# Substitutions at the interface of a minibinder with RimM

The target was ribosome maturation factor RimM from *Candidatus* Hamiltonella defensa.

Target sequence: MTTHLKQPVIVGKIGSTYSVRGWLKMFSFTEKTDSIFDYQPWFIQHKNHWQFIDIEDWKCHQQDFLLKIKNIDEKEKAQHFVNAEITVDASQLPVLEEGDYYWKDIIGCQVIHISGDVIGTVVSMIETGANDVMVVQTQIQDHKSCLVPFLCDQVVKKVDKVMQQIQVDWDLDF

Starting minibinder sequence: SIFPDREVMRLLQIAHDNLPEKEEQEFISMLRGLYSELRKGRVTNEQIKEHQRAFLRRKGLIN

Structure prediction before any mutation:
């Protein structure tokens, strides 16, 4: 399987190793530094090829991050990533801002999947501490509603306040 | 904003579907507290999911 980025954009950088267990320092170049984790998948360039970075875990460290890459469990293997530039395709970056919408503008909207299927109506919002979540009443027999994260561009593709419609790309089957 | 792990959302959906309103609010309150701790560097992203799973296991909703 060949990975190709149509419009590569550097969004961060891997720094030095941190611990003998393969953790790495990481620097985000995004305006909201923690938003870098919203723009997955991540890639680095190695020998003219894009290598996927499969993130196992991460945490905040001072003003930066510590990153754990899956199956990179020792310092010597982690050295491969030092100074690598974290790259995403430009299509992964948001063009909508989440703060442009009040909850009163979202509640009551019809939610439509990008396929054209009507999912339901937003009846309330949940604040999780990370992102807002729409509670969408769907009329599914054993479900009263489903939860759709309000993440602009990644999930919420369009908000039409006049038509009271929200278009989403979110998989309802877990 | 921190991108919600799809597993975090899956576990939240289980809580929403299966818990009485009061217990669901306890789950959501726990989640908010965990993200506050994440921003302080006191927990990792995986530890948030571990706490969600522990809560749901205590309620008998997952193995």
């Amino acid at each position: 399987m060949t990975t190709h980025l149509k419009q590569p954009v550097i969004v961060g950088k891997i720094g030095s190793t941190y611990s003998v267990r393969g953790w790495l320092k990481m620097f985000s170049f995004t305006e909201k530094t923690d938003s870098i984790f919203d723009y997955q998948p991540w890639f680095i360039q190695h020998k003219n090829h894009w290598q996927f970075i499969d993130i196992e875990d991460w945490k905040c460290h001072q003003q930066d991050f510590l990153l754990k890459i899956k199956n990179i469990d020792e310092k010597e293997k982690a050295q491969h990533f030092v100074n690598a530039e974290i790259t995403v395709d430009a299509s992964q970056l948001p063009v909508l801002e989440e703060g442009d919408y009040y909850w009163k503008d979202i509640i009551g909207c019809q939610v439509i999947h990008i396929s054209g299927d009507v999912i339901g109506t937003v009846v309330s919002m949940i604040e999780t501490g990370a992102n807002d979540v729409m509670v969408v009443q769907t009329q599914i027999q054993d479900h009263k509603s489903c939860l759709v994260p309000f993440l602009c561009d990644q999930v919420v593709k369009k908000v039409d306040k006049v038509m009271q419609q929200i278009q989403v790309d979110w998989d309802l089957d877990f | 904003s921190i991108f919600p792990d799809r597993e975090v959302m899956r576990l939240l959906q289980i809580a929403h579907d299966n818990l009485p309103e009061k217990e669901e609010q306890e789950f959501i309150s726990m989640l908010r507290g965990l993200y506050s701790e994440l921003r302080k560097g006191r927990v990792t992203n995986e530890q948030i999911k571990e706490h969600q799973r522990a809560f749901l296991r205590r309620k008998g909703l997952i193995n």

All structures were computed models, and the binding outcomes drawn from them were predictions rather than measurements.

## The binder's N-terminal loop and the helices beyond it

Round 1 combined Phe3→His in the binder's N-terminal loop with Glu46→Lys in helix 3. Phe3 had touched target Phe37, Asp38, Leu151 and Gln154, with a backbone hydrogen bond to Asp38, while Glu46 had met target Asp57. Put simply, the binder was predicted to hold the target about as tightly as before, and the starting design remained the reference. His3 found no steady partner, whereas Lys46 kept both the contact and a backbone hydrogen bond with target Asp57. Neither the phenyl ring nor the negative charge appeared essential.

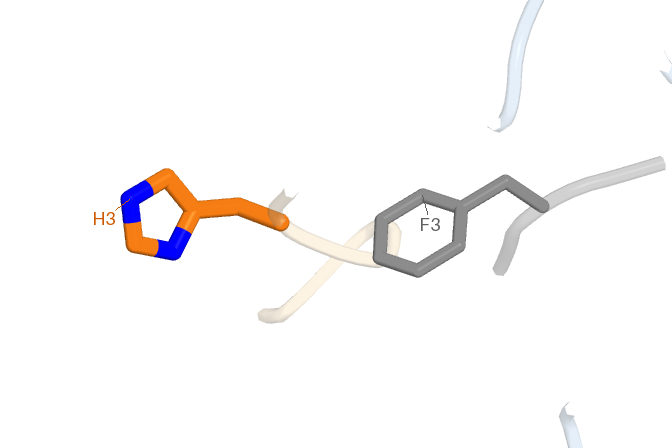
Phe3→His, with the old binder laid onto the new pose, the old side chain gray and the new one orange; target residues, blue in close-ups, are too distant to be drawn here. Throughout, dashed lines are the polar contacts of just the one model drawn; the text counts only contacts that most of the models share.

Round 2 tested Met9→Glu in helix 1, where methionine had rested against target Val133, Leu147, Pro149 and Trp170. Compared with the reference, the substitution was predicted to reduce affinity sharply. Glu9 still reached Pro149 and Trp170 but lost Val133 and Leu147. This nonpolar patch probably offered a carboxylate nothing in exchange for the water it would have to shed.

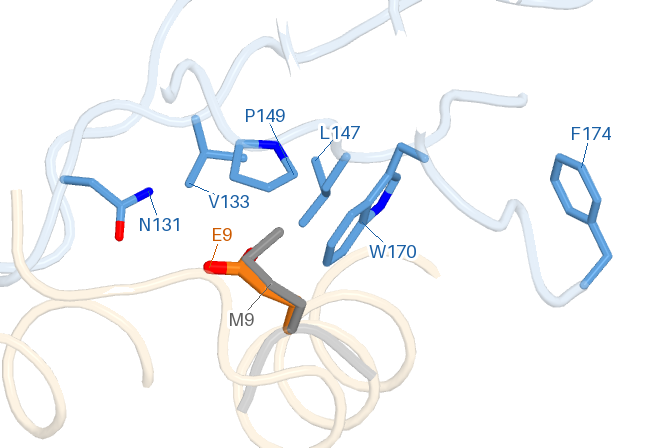
Met9→Glu with target Asn131, Val133, Leu147, Pro149, Trp170 and Phe174.

Round 3 introduced Ser1→Glu. The binder's first residue had formed hydrogen bonds with target Ser35, Asp38 and Glu98. Modeled binding was on par with the reference. Glu1 had no stable contact, and binder Ile2 and Phe3 let go of target Asp34 and Asp38, respectively. These interactions at the tip of the chain seemed to contribute little, perhaps because water could readily replace them.

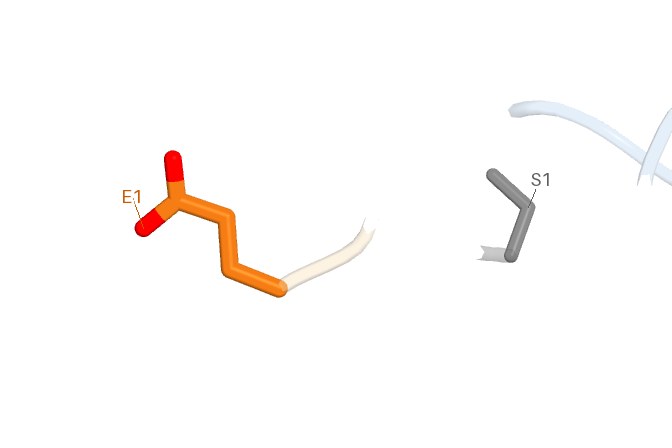
Ser1→Glu, with the old binder laid onto the new pose and no target residue near enough to draw.

Round 4 made Arg32→Pro in helix 2. Arg32 had lain along target Glu127 and Thr128, hydrogen bonding to the backbone of each. The variant's interface was predicted to bind no differently. Pro32 stayed against Thr128 without those bonds, while binder Pro4 gained target Trp170 and binder Leu12 lost target Leu147. Proline usually strains a helix, and the contacts did not explain why it was tolerated.

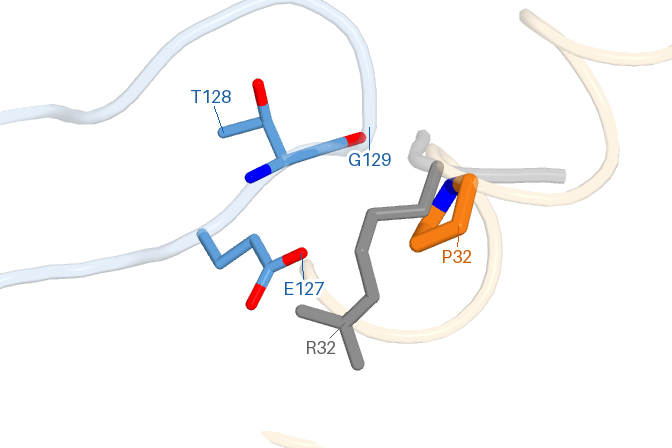
Arg32→Pro beside target Glu127, Thr128 and Gly129.

Round 5 paired Arg6→Leu with Met9→Asp in helix 1. Both original residues had touched target Trp170, and Met9 had also covered target Val133, Leu147 and Pro149. The pair amounted to a predicted setback. The binder shifted, with Leu6 still on Trp170 and Asp9 reaching only Pro149 and Trp170. The resemblance to round 2 suggested that an acid again suited the nonpolar patch poorly, although the two substitutions were not separated.

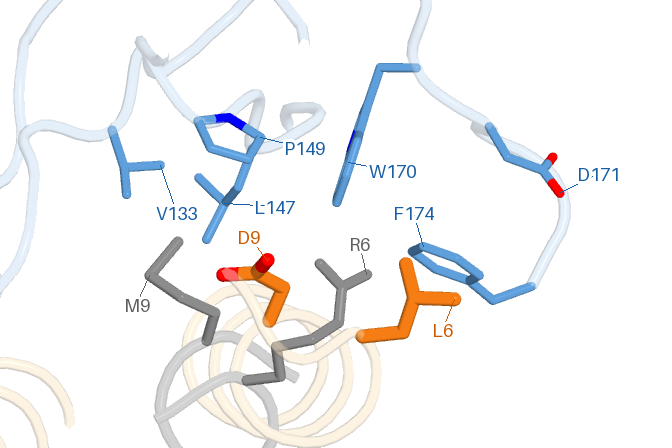
Met9→Asp and Arg6→Leu with target Val133, Leu147, Pro149, Trp170, Asp171 and Phe174.

Round 6 placed Ile2→Pro and Phe3→Pro in the loop. Ile2 had contacted target Asp34, Trp58 and Ala130, and Phe3 target Phe37, Asp38, Leu151 and Gln154. Carrying both prolines, the binder formed an interaction expected to match that of the reference. Pro2 only grazed target Leu151 and Gln154, and Pro3 brushed Gln154. Binder Pro4 reached target Trp170, however, and binder Arg6 bonded to the backbone of target Asp171. Either the lost contacts mattered little or these gains offset them.

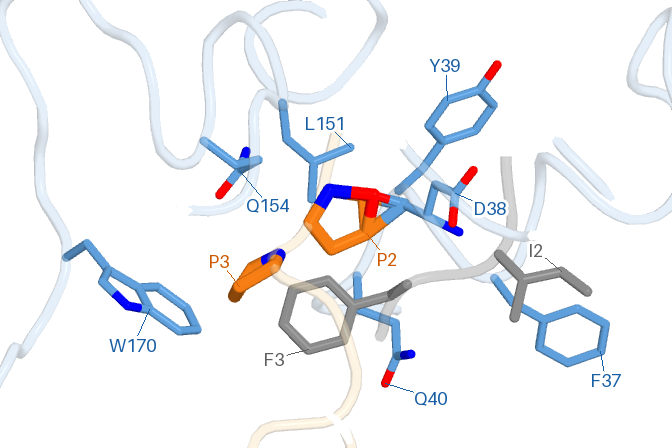
Ile2→Pro and Phe3→Pro, with the old binder laid onto the new pose, near target residues including Phe37, Asp38, Leu151 and Gln154.

Round 7 tested Pro4→Ile, at a loop position that had touched target Asn131 and Leu151. In short, the binder was predicted to stick more tightly, and this variant became the reference. Ile4 settled against target Thr128, Ala130 and Asn131 and made a backbone hydrogen bond to Asn131. Binder Arg6 gained a salt bridge with target Asp171, while some contacts with target Asp38, Asp57 and Trp58 disappeared. Isoleucine supplies a branched nonpolar side chain and the backbone NH that proline lacks, and either could have improved the fit to this target loop.

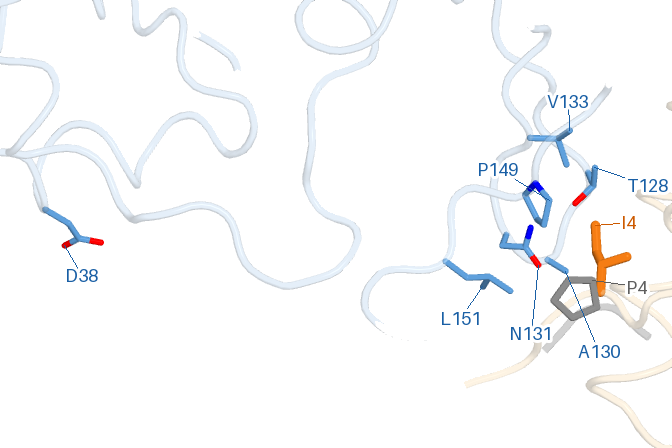
Pro4→Ile among target residues including Thr128, Ala130, Asn131 and Leu151.

## Helix 1 at target Leu147

Round 8 added Leu12→Tyr to the Ile4 reference. Leu12 had leaned on Leu147, in a strand of the target. Relative to the reference, the substitution was predicted to lower affinity. Tyr12 kept Leu147 and also reached target Ile126, while binder Gln13 lost target Cys146. The longer reach brought no net benefit, possibly because a rigid ring fitted the space less well than leucine.

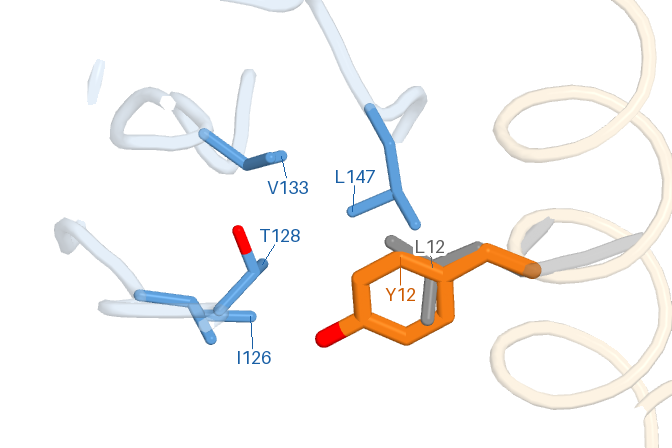
Leu12→Tyr, with the old binder laid onto the new pose, beside target Ile126, Thr128, Val133 and Leu147.

Round 9 tried Leu12→Val at the same contact with target Leu147. The model indicated that this binder was likely looser than the reference. Val12 still touched Leu147, but binder Ile4 lost its backbone hydrogen bond to target Asn131. Valine is shorter than leucine and less favorable in a helix. Together with round 8, this suggested that the position depended on leucine's particular size and shape.

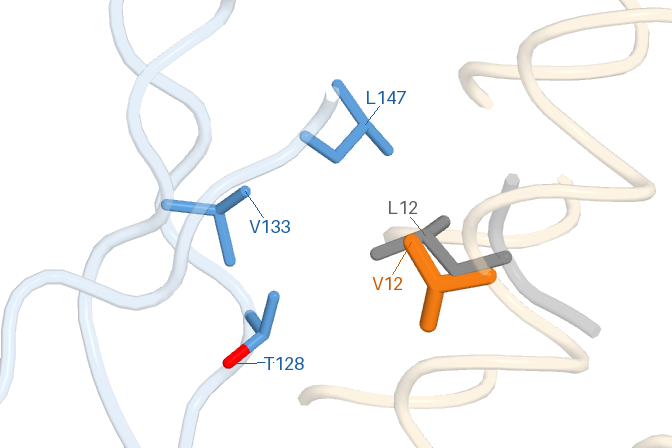
Leu12→Val with target Thr128, Val133 and Leu147.

## Helix 2 along target Ile126 to Ala130

Round 10 combined Leu31→His and Tyr35→Met. Leu31 had sat against target Thr128, and Tyr35 over target Gly129 and Ala130. The resulting interface was computed to bind worse. Both new residues kept those partners, and His31 added a hydrogen bond to the Thr128 backbone, but the pose changed and binder Ile4 moved from target Thr128 and Ala130 to Leu151 and Trp170. That displacement may have outweighed the new bond, though it could not be assigned to either substitution.

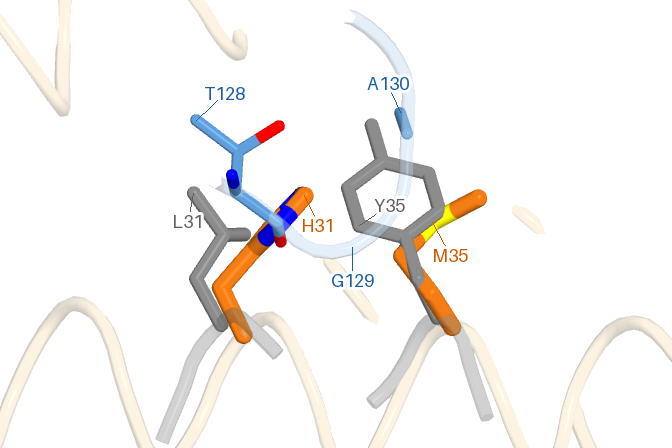
Tyr35→Met and Leu31→His beside target Thr128, Gly129 and Ala130.

Round 11 made Arg10→Phe in helix 1 and Ile28→Ser in helix 2, where the old residues had touched target Phe174 and Ile126, respectively. Overall, the predicted change was neutral, and neither was kept. Phe10 remained against Phe174, while Ser28 scarcely reached Ile126. Both sites seemed permissive, unless a gain at one concealed a loss at the other.

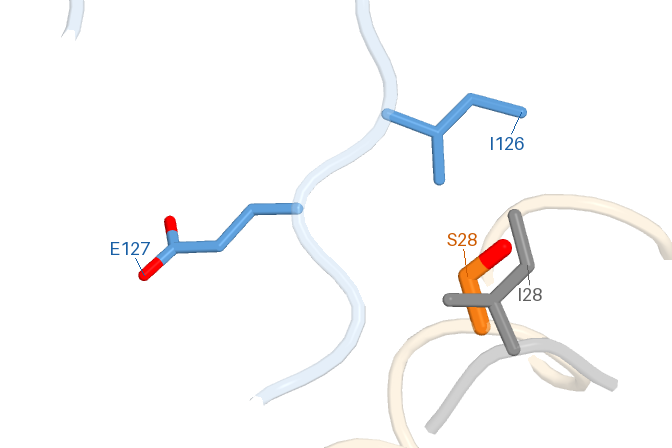
Ile28→Ser with target Ile126 and Glu127.

## The junction of the binder's loop and helix 1

Round 12 introduced Phe3→Ala and Arg6→Lys. In the reference, Phe3 touched only target Leu151, and Arg6 lay against target Trp170 and formed a salt bridge with Asp171. With these substitutions, the binder formed an interaction predicted to be stronger, and both joined Ile4 in the new reference. Ala3 kept Leu151, and Lys6 kept Trp170 without the salt bridge. No new contact accounted for the gain. A smaller residue may have let the loop settle more easily, but neither substitution was tested alone.

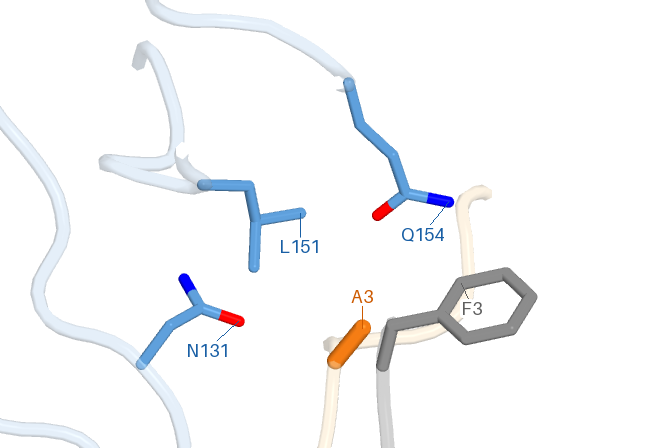
Phe3→Ala with target Asn131, Leu151 and Gln154.

## The binding faces of helices 1 and 2

Round 13 paired Gln13→Met with His16→Thr in helix 1. Gln13 had hydrogen bonded to the backbone of target Ser145 and Leu147, and His16 had rested on the same residues. Put plainly, the binder was expected to stick far less tightly. Met13 touched target Leu147 and Phe174 without the hydrogen bonds, Thr16 only skimmed target Ile126 and Leu147, and binder Met9 lost target Trp170. The strand's backbone probably needed a polar partner, although the shorter side chain at position 16 may also have contributed.

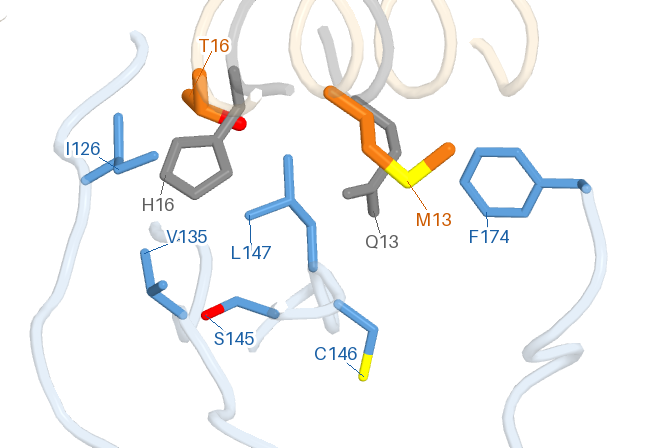
Gln13→Met and His16→Thr with target Ile126, Val135, Ser145, Cys146, Leu147 and Phe174.

Round 14 tested Leu31→Tyr with Arg32→Glu in helix 2. Both old residues had contacted target Thr128, and Arg32 had bonded to the backbone of target Glu127 and Thr128. Against the reference, the pair was predicted to reduce affinity greatly. Tyr31 touched target Thr128 and Ala130, and Glu32 touched Thr128 but made no hydrogen bonds. As in round 10, the binder moved and its Ile4 left Thr128 and Ala130. A ring at position 31 may have disturbed the fit, and an acid near target Glu127 may have added repulsion.

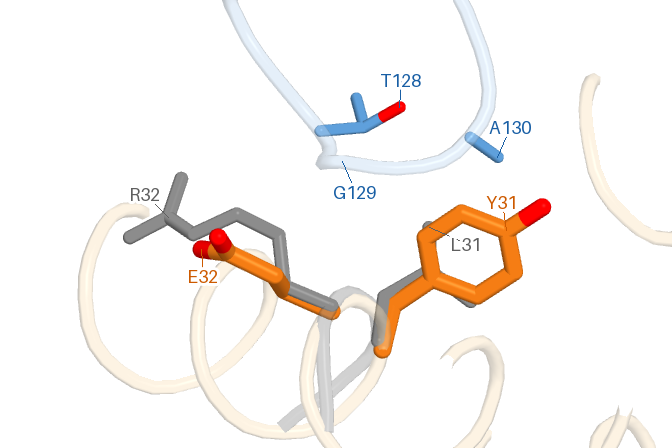
Arg32→Glu and Leu31→Tyr, with the old binder laid onto the new pose, beside target Thr128, Gly129 and Ala130.

Round 15 combined Lys6→Glu and Met9→Trp. Lys6 had touched target Trp170, and Met9 had nestled among target Val133, Leu147, Pro149, Trp170 and Phe174. For this variant, the modeled interface bound much worse. Glu6 had no lasting contact, Trp9 exchanged Phe174 for target Val148, and binder Gln13 lost its bond to target Ser145. The indole may have been too bulky despite being hydrophobic, and glutamate may have been unwelcome near target Asp171.

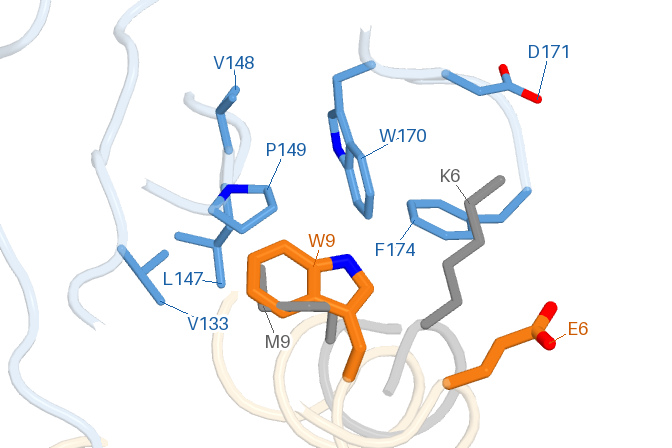
Met9→Trp and Lys6→Glu with target Val133, Leu147, Val148, Pro149, Trp170, Asp171 and Phe174.

Round 16 made Gln13→Glu alone, replacing the amide that had bonded to the backbone of target Ser145 and Leu147. The result was a setback for predicted binding. Glu13 kept its contact and bond with Leu147 but lost the bond to Ser145. Glutamine can both donate and accept hydrogen bonds, whereas charged glutamate only accepts them. A need for both roles would also fit the result with methionine in round 13.

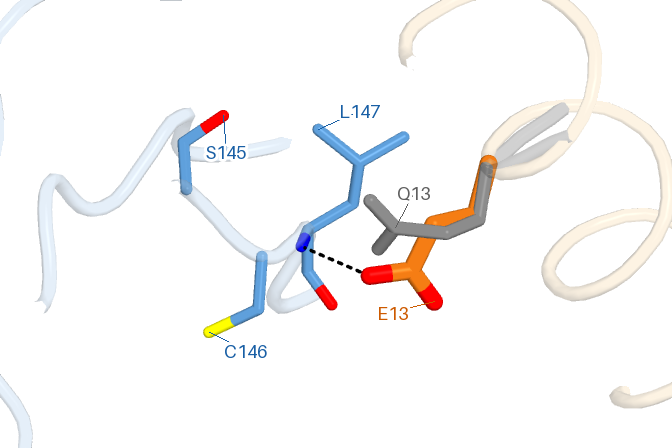
Gln13→Glu, with the old binder laid onto the new pose, beside target Ser145, Cys146 and Leu147.

## Contacts with the target's loops

Round 17 introduced Ala3→Ser and Lys6→Arg, at positions that had touched target Leu151 and Trp170, respectively. Predicted binding was about level with the reference, which was retained. Ser3 and Arg6 kept the same partners. The tolerance of arginine hinted that the gain in round 12 owed more to a small residue at position 3 than to lysine, without isolating that effect.

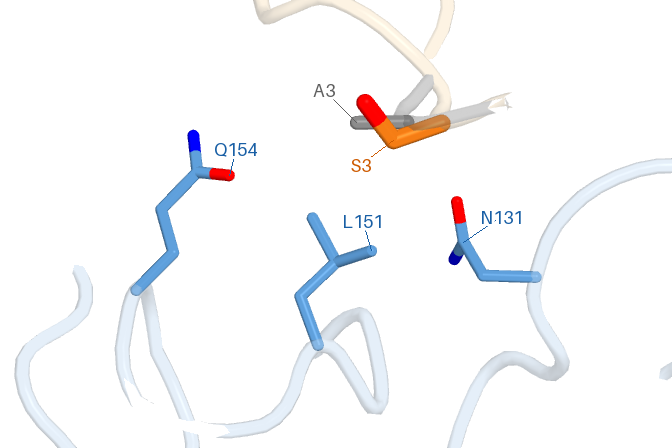
Ala3→Ser with target Asn131, Leu151 and Gln154.

Round 18 paired Ile2→Glu with Arg32→Ser. Ile2 had rested on target Ala130, and Arg32 had lain against and bonded to target Glu127 and Thr128. Carrying this pair, the binder formed an interaction computed to be weaker than that of the reference. Glu2 hardly met Ala130, and Ser32 retained only the bond between its backbone and that of Thr128. Binder Ala3 and Gln13 also lost their packing against target Leu151 and Leu147, respectively. Reduced coverage of the target loop was a plausible cause, but the earlier tolerance of proline at both positions left the responsible substitution uncertain.

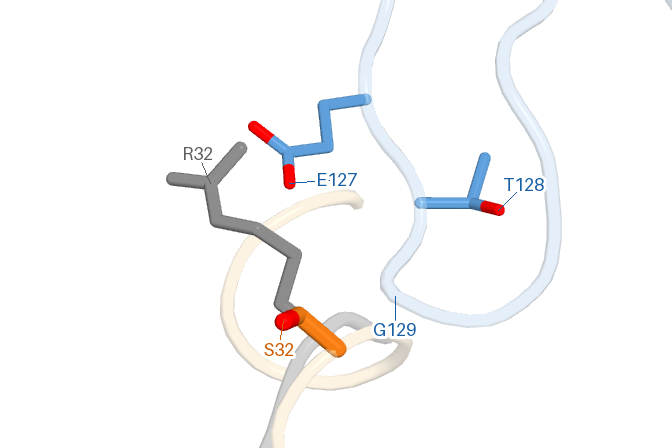
Arg32→Ser with target Glu127, Thr128 and Gly129.

## The interface as a whole

The best design came from round 12 and carried Phe3→Ala, Pro4→Ile and Arg6→Lys. It was predicted to bind far better than the starting design, and its interface was modeled with confidence.

Final sequence: SIAIDKEVMRLLQIAHDNLPEKEEQEFISMLRGLYSELRKGRVTNEQIKEHQRAFLRRKGLIN

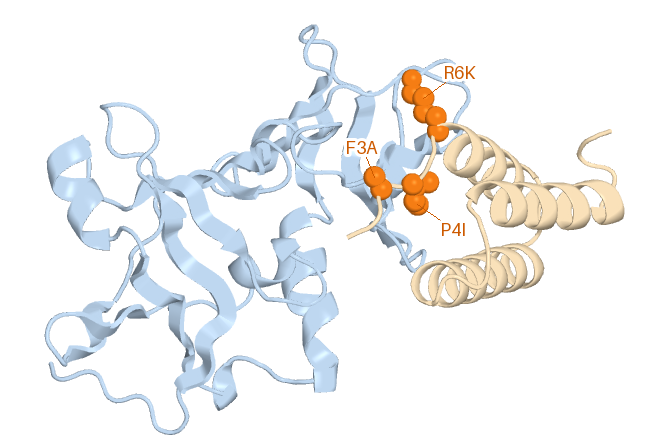
The whole final complex, with the target pale blue, the binder pale orange and the side chains that differ from the start as orange spheres.

On binder helix 1, the predictions favored a flexible, nonpolar methionine at position 9 against target Val133, Leu147, Pro149, Trp170 and Phe174. They also favored leucine at 12 against target Leu147 and a glutamine amide at 13 to pair with the backbone of target Ser145 and Leu147. Binder His16 lay alongside, though its contribution was not isolated, and either lysine or arginine served at 6 against target Trp170.

Around the target's Glu127 to Asn131 loop, the predictions favored isoleucine at binder position 4, probably with a small residue at 3. They supported keeping binder Ile2, Leu31, Arg32 and Tyr35, although that evidence came from paired substitutions and the Arg32 hydrogen bonds had been dispensable in the starting design. Binder positions 1, 10, 28 and 46 tolerated the replacements tried.

The predictions argued most directly against acids at binder positions 9 and 13 and against tyrosine or valine at 12. With less certainty, they also disfavored tryptophan at 9, methionine at 13, rings at 31 and acids at 2, 6 and 32.